Student: The target is a DUF2262 domain-containing protein from Veillonella, and the binder is a nanobody. Numbers count along each chain as shown, not by an antibody scheme.
Target: AFNTIDNFKAFEQRISAYISETLLDLANDWLDNDDQDPITADVFAKRITMGELAFRNDGTIEVYYDDDDIFWGHCIIAHIDADGNPVDADIAG
Starting binder: EVQLVESGGGLVQAGGSLRLSCAASGFDFEFSKPTWYRQAPGKEREWVAAIFSKGTANYADSVKGRFTISRDNSKNTVYLQMNSLKPEDTAVYYCNVKYPGPGYRLNDYWGQGTQVTVSS

Predicted structure:
Amino acid sequence: AFNTIDNFKAFEQRISAYISETLLDLANDWLDNDDQDPITADVFAKRITMGELAFRNDGTIEVYYDDDDIFWGHCIIAHIDADGNPVDADIAG
Amino acid sequence: EVQLVESGGGLVQAGGSLRLSCAASGFDFEFSKPTWYRQAPGKEREWVAAIFSKGTANYADSVKGRFTISRDNSKNTVYLQMNSLKPEDTAVYYCNVKYPGPGYRLNDYWGQGTQVTVSS
Repeated sequence: AFNTIDNFKAFEQRISAYISETLLDLANDWLDNDDQDPITADVFAKRITMGELAFRNDGTIEVYYDDDDIFWGHCIIAHIDADGNPVDADIAG
Repeated sequence: EVQLVESGGGLVQAGGSLRLSCAASGFDFEFSKPTWYRQAPGKEREWVAAIFSKGTANYADSVKGRFTISRDNSKNTVYLQMNSLKPEDTAVYYCNVKYPGPGYRLNDYWGQGTQVTVSS
């Protein structure tokens, strides 16, 4: 778990940065020809919003993010290892 | 099988209105981004409007304030309300849906188109 609000904010920032780096190309692949500029990593990270956390018995965490409709209503799932590091990100609908 | 069927086109005087419909079947419509395109004779296909699953809509500058896109997920249908029509809106209007398949690769689906003709 988290010791302070500052530790949680740092954790959240690490996860959102990981998600944006991992899924940015997919997000831009889904951006069709609607006269919009490509999404930057900074914009992507700011648009997604952390939702539920599922703490597993083995110390790993699944973190769910709202996609701000970047993936058309699919949710974003980040997988956090027992040391608190994000190791995978994916979408599900 | 995925199907998109447009309707509602026709001949209308400048300043008039038309409402286009696109009925969709064969996929999970709520997890899609329906889009209207149009193509006038001798011109490239032009993006017109798109609506996201949560209802946010984007429009081409040429139609902002005159056209409204909407969706009804219970009927698997997307609409385009076209007001204050101008002769330059004359085109075949196409419904397009992109829908993620395996590996999150987008499948691209198009309707047959519906003709809109705006007379001066």
Every structure and every gain or loss in binding discussed here is a model's computation, not a measurement.

Student: Step 1 makes E to K at position 30, in the binder's CDR1. Does this change strengthen or weaken the predicted complex with the target?

Tutor: It does neither; the prediction is about level, so the incumbent stays. E30 only grazes the target's W72, and K30 has no reliably modelled position. With so little contact to lose, a swap of charge here probably matters little.

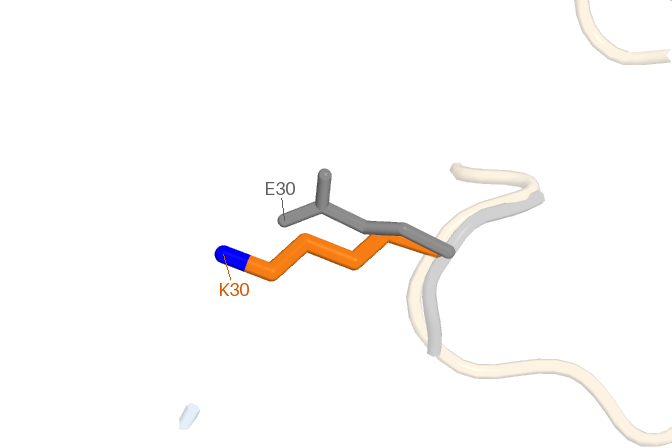
The change E to K at position 30, with the old side chain gray and the new one orange; no target residue (these would be blue) is close enough to be drawn. These views use one predicted model apiece and draw its polar contacts as dashes; the description keeps to bonds found in a majority of the models.

Student: Step 2 combines S to T at position 53 in CDR2 with K to R at 98 and Y to L at 99, both in CDR3. Does this variant outperform the incumbent in predicted binding?

Tutor: No, it is predicted to underperform, and it is dropped. S53 hydrogen-bonds to the target's D69 and to the backbone of W72 and G73, K98 lies against D32 and W72, and Y99 touches W72 only lightly. None of the replacements is placed with confidence. Threonine's extra bulk may disturb a tight spot, but the three changes can't be separated.

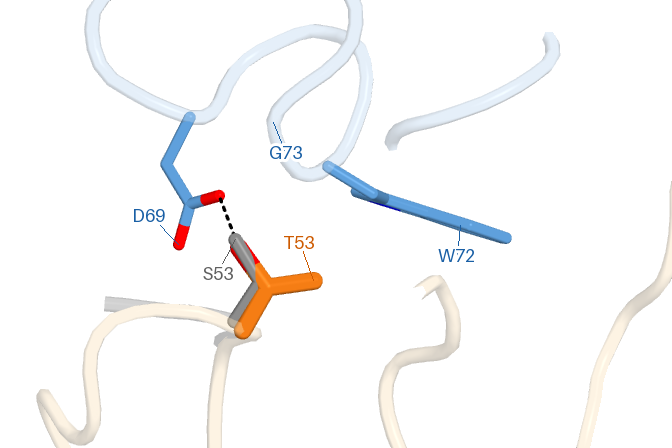
The change S to T at position 53, near the target's D69, W72 and G73.

Student: Step 3 has F to Q at position 31 and K to E at 33, both in CDR1, plus K to W at 98 in CDR3. Is predicted binding tightened or loosened?

Tutor: Loosened, according to the model, so the incumbent stays. F31 rests on the target's G73, H74 and G93, while K33 and K98 both lie along W72, with K98 also reaching D32. The new side chains have no dependable placement. Two positive charges are lost and a negative one added facing an acidic surface, which is a likely reason, though the trio can't be split.

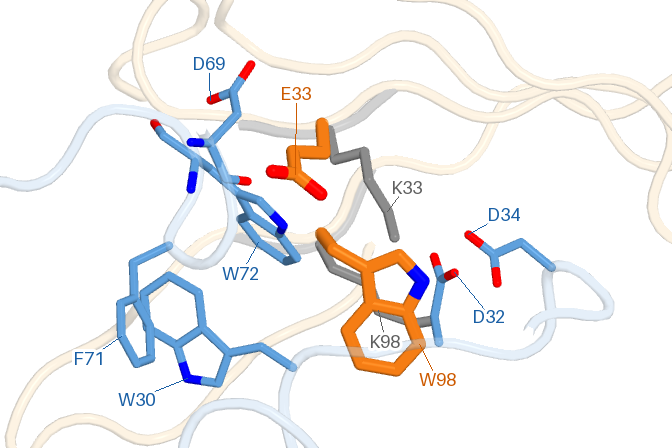
The changes K to E at position 33 and K to W at position 98, laid onto the earlier design's pose, near the target's W30, D32, D34, D69, F71 and W72.

Student: Step 4 brings two CDR2 changes, F to Y at position 52 and K to R at 54. Is predicted binding impaired?

Tutor: Not at all; it is predicted to improve, and this variant becomes the incumbent. F52 sits against the target's D69 and W72; Y52 keeps both and adds hydrogen bonds to D35 and Q36. K54 has a salt bridge with D66, and R54 extends it to D67 while its backbone still bonds to D69. The added polar and charged contacts plausibly help, though the share of each change is unknown.

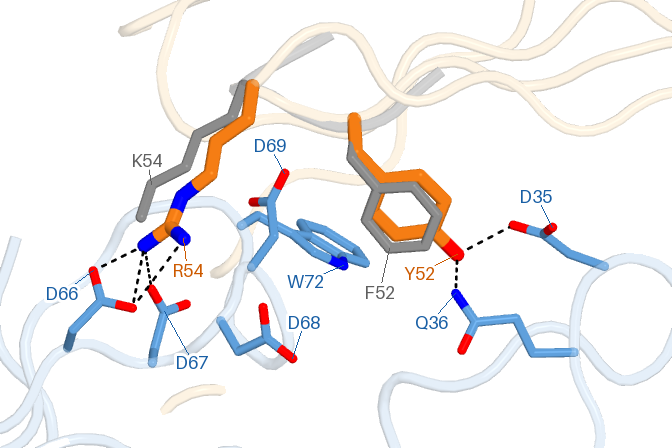
The changes F to Y at position 52 and K to R at position 54, near the target's D35, Q36, D66, D67, D68, D69 and W72.

Student: From that incumbent, step 5 makes F to L at position 31 and Y to W at 52. Does the pair strengthen or weaken the predicted complex?

Tutor: It weakens it greatly, by the prediction, and is dropped. F31 covers G73, H74 and G93 of the target, and Y52 holds D35 and Q36 while lying on D69 and W72. Neither newcomer is confidently placed. Tryptophan is larger and lacks tyrosine's hydroxyl, a possible cause, but position 31 changes too.

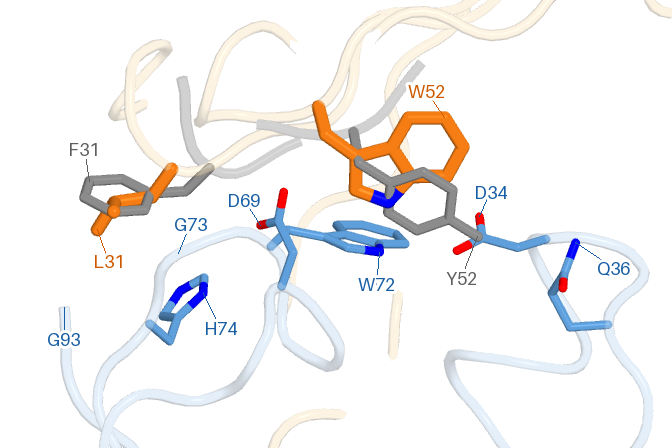
The changes Y to W at position 52 and F to L at position 31, near the target's D34, Q36, D69, W72, G73, H74 and G93.

Student: Step 6 pairs K to N at position 33 with S to T at 53. Does it outperform the incumbent in the model?

Tutor: No, it is predicted to fall far short, and the incumbent stays. K33 now has a salt bridge with the target's D35 and lies against W72; S53 bonds to D69 through both backbone and side chain. The replacements can't be placed reliably. Asparagine has no charge to offer D35, which may explain part of the loss.

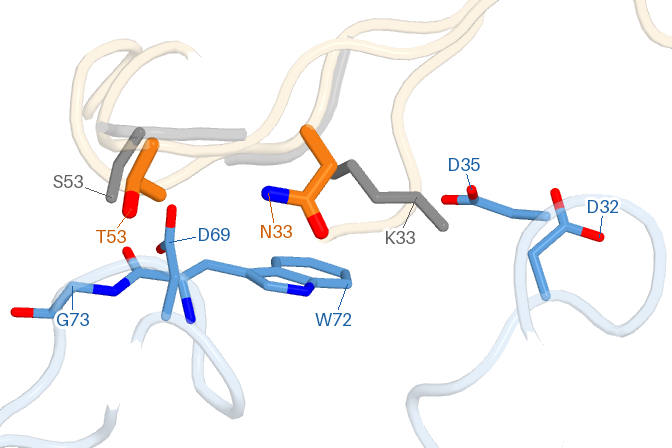
The changes K to N at position 33 and S to T at position 53, laid onto the earlier design's pose, near the target's D32, D35, D69, W72 and G73.

Student: Step 7 changes CDR3 twice, P to F at position 100 and Y to D at 104. Is predicted binding tightened or loosened?

Tutor: Loosened, and by a wide margin in the prediction, so it is not kept. P100 lies against the target's W30, W72 and H74. Y104 nestles among L26, W30 and I91 and hydrogen-bonds to the backbone of I91. The new pair has no trustworthy pose. A negative charge among those greasy residues is a probable problem; the part played by F100 is unclear.

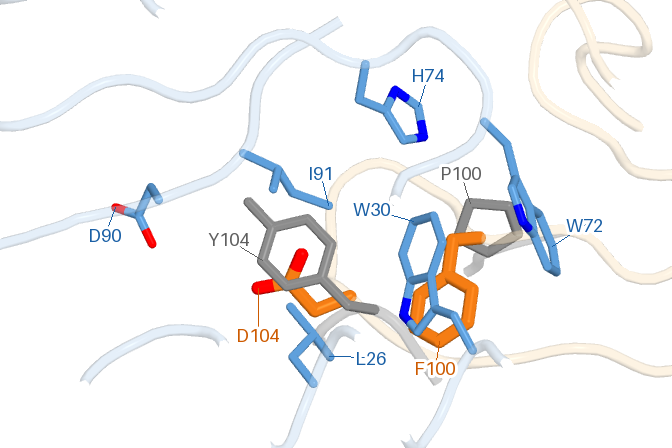
The changes P to F at position 100 and Y to D at position 104, near the target's L26, W30, W72, H74, D90 and I91.

Student: Step 8 makes S to A at position 53 and Y to H at 104. Is predicted binding impaired?

Tutor: No, it is predicted to be enhanced, and this is the new incumbent. A53 gives up the side-chain hydrogen bond to the target's D69, keeps the backbone one and rests on W72. H104 stays against L26, W30 and I91, and its side chain now bonds to D90 rather than to the backbone of I91. Histidine's mix of ring and polarity seems to suit this spot, but the pair shares the credit.

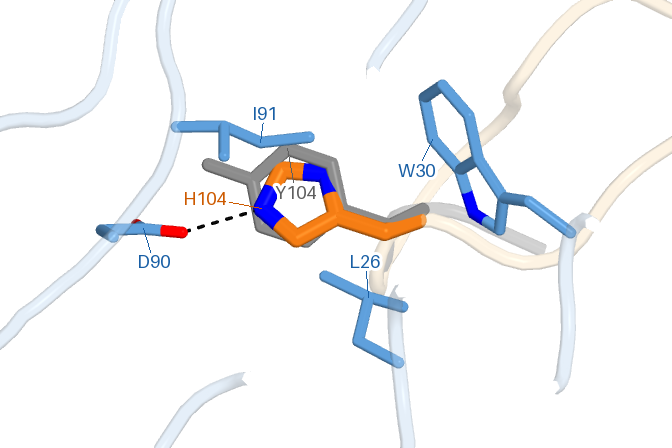
The change Y to H at position 104, near the target's L26, W30, D90 and I91.

Student: Step 9 takes K to R at position 33 together with P to G at 100. Does the complex come out stronger or weaker in the prediction?

Tutor: Much weaker, so the incumbent stays. K33 bridges to the target's D35 and covers W72, and P100 lies on W30 and W72. The modelled pose is too uncertain to show what R33 or G100 does. Glycine has no side chain to cover the tryptophans, a likely cost; arginine keeps the charge but is bulkier.

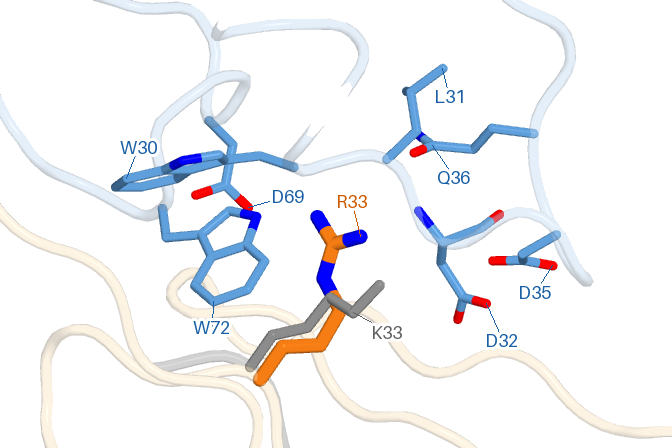
The change K to R at position 33, near the target's W30, L31, D32, D35, Q36, D69 and W72.

Student: Step 10 is a single change, L to I at position 106 in CDR3. Does it outperform the incumbent in predicted binding?

Tutor: No, it is predicted to do worse, and it is dropped. Both L106 and I106 lie against the target's W30 and W72, and the binder's K33 and Y37 even gain polar contacts with D32 and D34. The contacts therefore don't explain the loss; the different branching of isoleucine may fit less well.

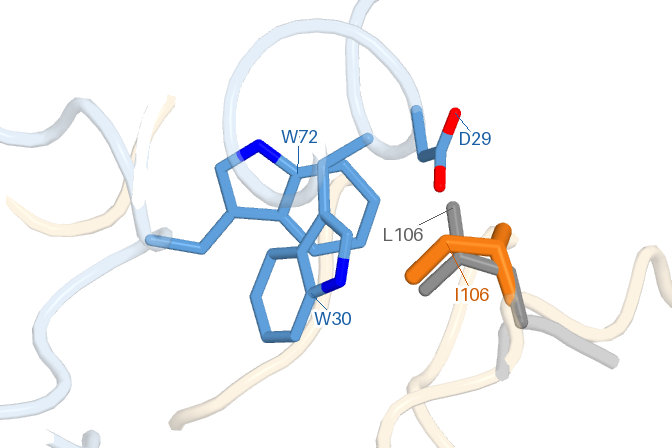
The change L to I at position 106, near the target's D29, W30 and W72.

Student: Step 11 makes S to N at position 32, in CDR1. Is predicted binding tightened or loosened?

Tutor: Loosened severely, as the model sees it, so the incumbent stays. S32 has only slight contact with the target's W72, and N32 has no confident placement. Those contacts are too few to account for so large a drop.

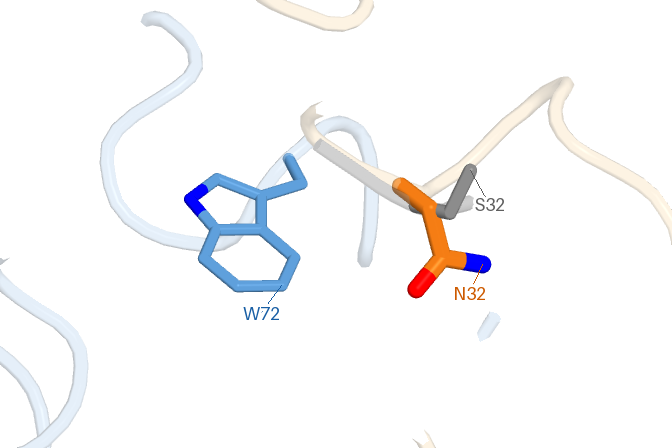
The change S to N at position 32, laid onto the earlier design's pose, near the target's W72.

Student: Step 12 joins F to Q at position 31 with Y to K at 52. Is predicted binding impaired?

Tutor: Yes, badly impaired in the prediction, and the pair is discarded. Q31 merely brushes the target's W72 and H74, where F31 covers G73, H74 and G93. K52 gains a salt bridge with D69 but loses the hydrogen bonds to D35 and Q36. K33's salt bridge with D35 and A53's backbone bond to D69 vanish too. One new charge pair apparently doesn't repay those losses.

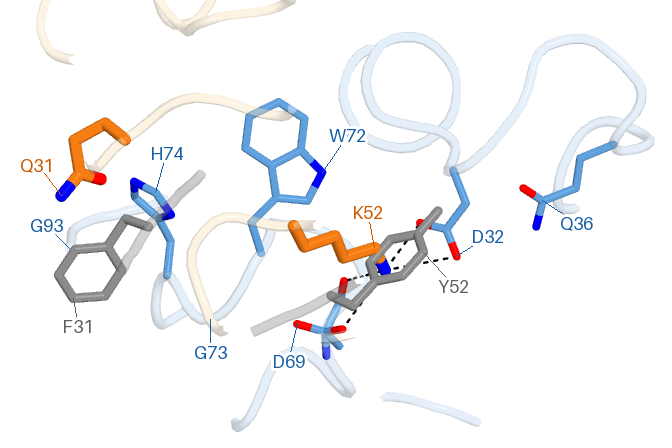
The changes Y to K at position 52 and F to Q at position 31, near the target's D32, Q36, D69, W72, G73, H74 and G93.

Student: Step 13 makes Y to R at position 99, in CDR3. Does that strengthen or weaken the predicted complex?

Tutor: It strengthens it, by the prediction, and becomes the incumbent. Yet the contacts don't say why: Y99 only skims the target's W72, R99 settles on nothing, and F31, P100 and H104 each lose a contact.

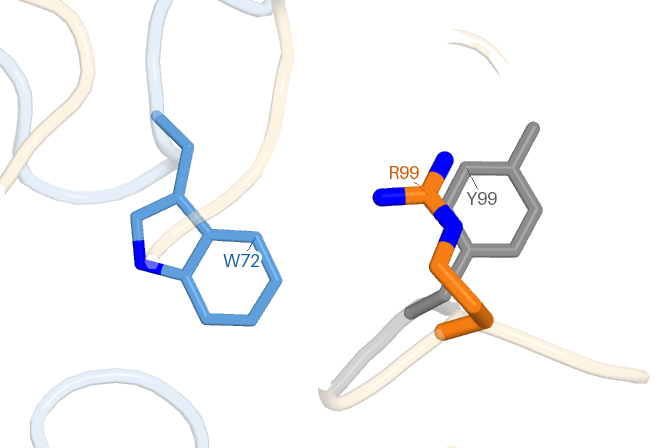
The change Y to R at position 99, near the target's W72.

Student: Step 14 makes F to L at position 31, N to L at 58 in CDR2, and D to S at 108 in CDR3. Does this variant outperform the incumbent in the model?

Tutor: Yes, it is predicted to outperform, and it is carried forward. L31 covers the target's G73, H74 and G93, where F31 had kept only G73. L58 trades N58's hydrogen bond to D35 for contact with D34 and Q36. Position 108 touches nothing before or after. The smaller leucine may fit better at 31, but the three changes aren't separated.

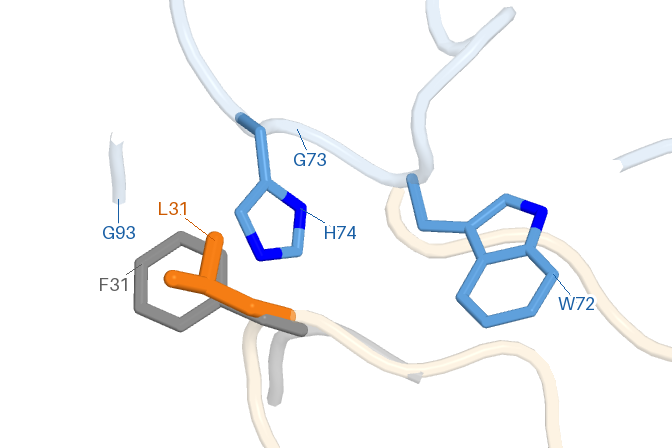
The change F to L at position 31, near the target's W72, G73, H74 and G93.

Student: Step 15 makes L to K at position 106. Is predicted binding tightened or loosened?

Tutor: Loosened drastically, according to the model, so the incumbent stays. L106 leaves the target's W30 and W72; K106 instead bridges to D66 and D67 and touches G73 and C75, as the whole pose shifts. A charged side chain is probably a poor substitute for a greasy one against two tryptophans.

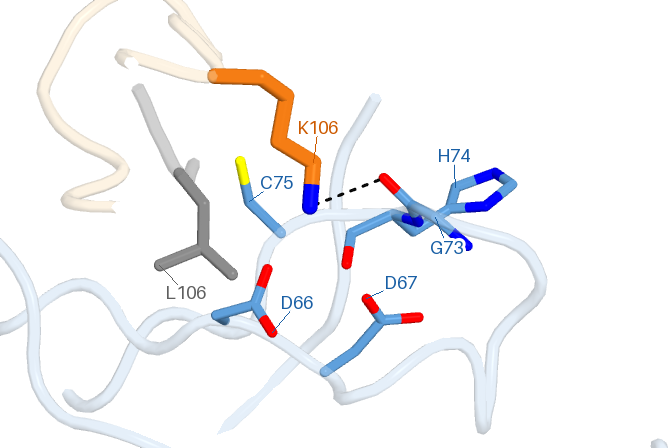
The change L to K at position 106, with the old binder laid onto the new pose, near the target's D66, D67, G73, H74 and C75.

Student: Step 16 makes S to G at position 32. Is predicted binding impaired?

Tutor: Yes, heavily impaired in the prediction, and it is dropped. S32 and G32 alike just touch the target's W72. Nearby, K33 loses its hydrogen bond to the backbone of the target's L31, and A53 loses W72. Glycine's flexibility may unsettle the loop, though that is only an inference.

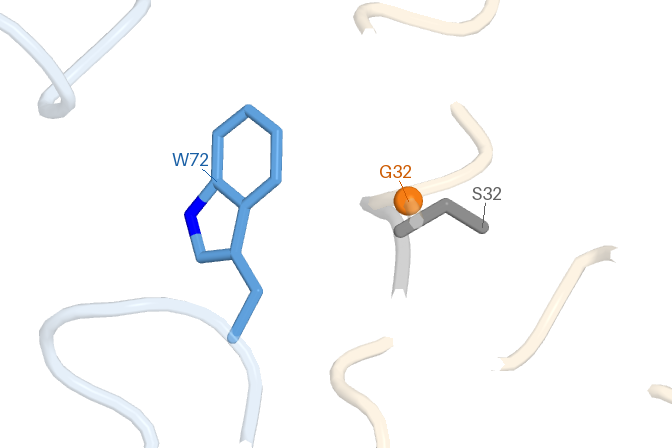
The change S to G at position 32, near the target's W72.

Student: Step 17 makes L to F at position 31 and Y to W at 52. Does the pair strengthen or weaken the predicted complex?

Tutor: It weakens it greatly, the model says, so the incumbent stays. L31 covers G73, H74 and G93 of the target, and Y52 bonds to Q36 and lies on D69 and W72; neither replacement is placed reliably. W52 also featured in step 5, with the opposite change at 31, so tryptophan is the likelier culprit in both.

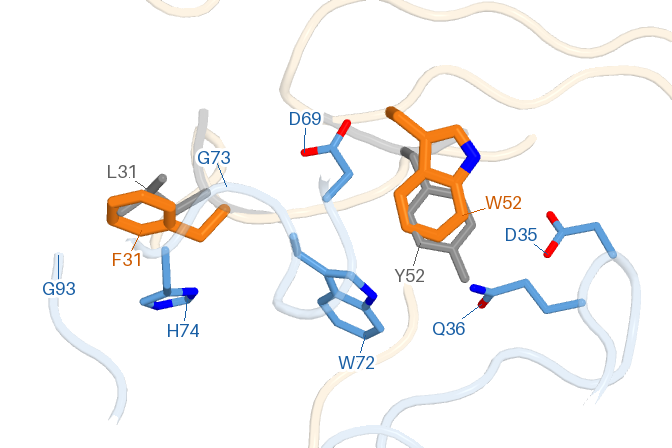
The changes Y to W at position 52 and L to F at position 31, near the target's D35, Q36, D69, W72, G73, H74 and G93.

Student: Which design is the overall best?

Tutor: The one from step 14, predicted to bind far better than the start.
Final binder: EVQLVESGGGLVQAGGSLRLSCAASGFDFELSKPTWYRQAPGKEREWVAAIYARGTALYADSVKGRFTISRDNSKNTVYLQMNSLKPEDTAVYYCNVKRPGPGHRLNSYWGQGTQVTVSS

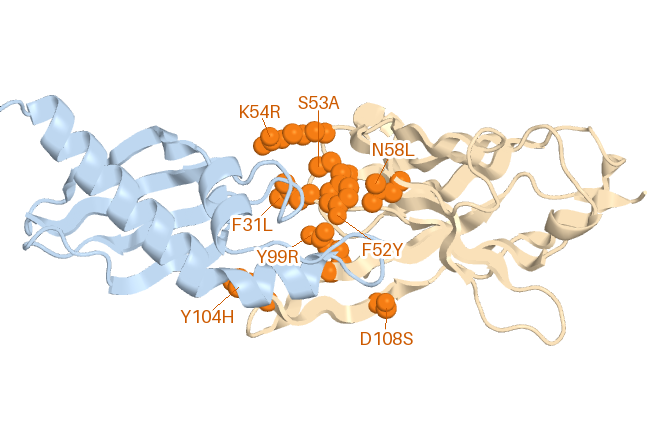
The whole final complex, with the target pale blue, the binder pale orange, and the side chains that differ from the start as orange spheres.

Student: So what does this target want from a binder?

Tutor: The predictions favor matching its two features, exposed tryptophans and many acids. Against W30 and W72, keep L106: isoleucine and lysine each lose when tried alone. P100 helps cover W30, and both replacements sit in losing pairs.

For the acids, keep positive charge at 33, 54 and 98. R54 reaches D66, D67 and D68 in the final model, K33 pairs with D34, and K98 with D32. Charge alone isn't enough, since arginine at 33 or 98 appears only in losing combinations.

At 52, favor tyrosine, which combines an aromatic ring with a hydrogen bond to Q36; avoid tryptophan and lysine, with the caution that position 31 changed alongside each time. At 104, histidine suits the pocket of L26 and I91 beside D90, while aspartate looks risky. At 53, small alanine looks better than threonine, and at 31 and 58 leucine is favored, all on evidence from combined changes.

Leave S32 alone: both single changes there are predicted to cost a great deal, for reasons the contacts don't show. R99 is worth keeping on equally unexplained grounds, and position 30 seems to matter little.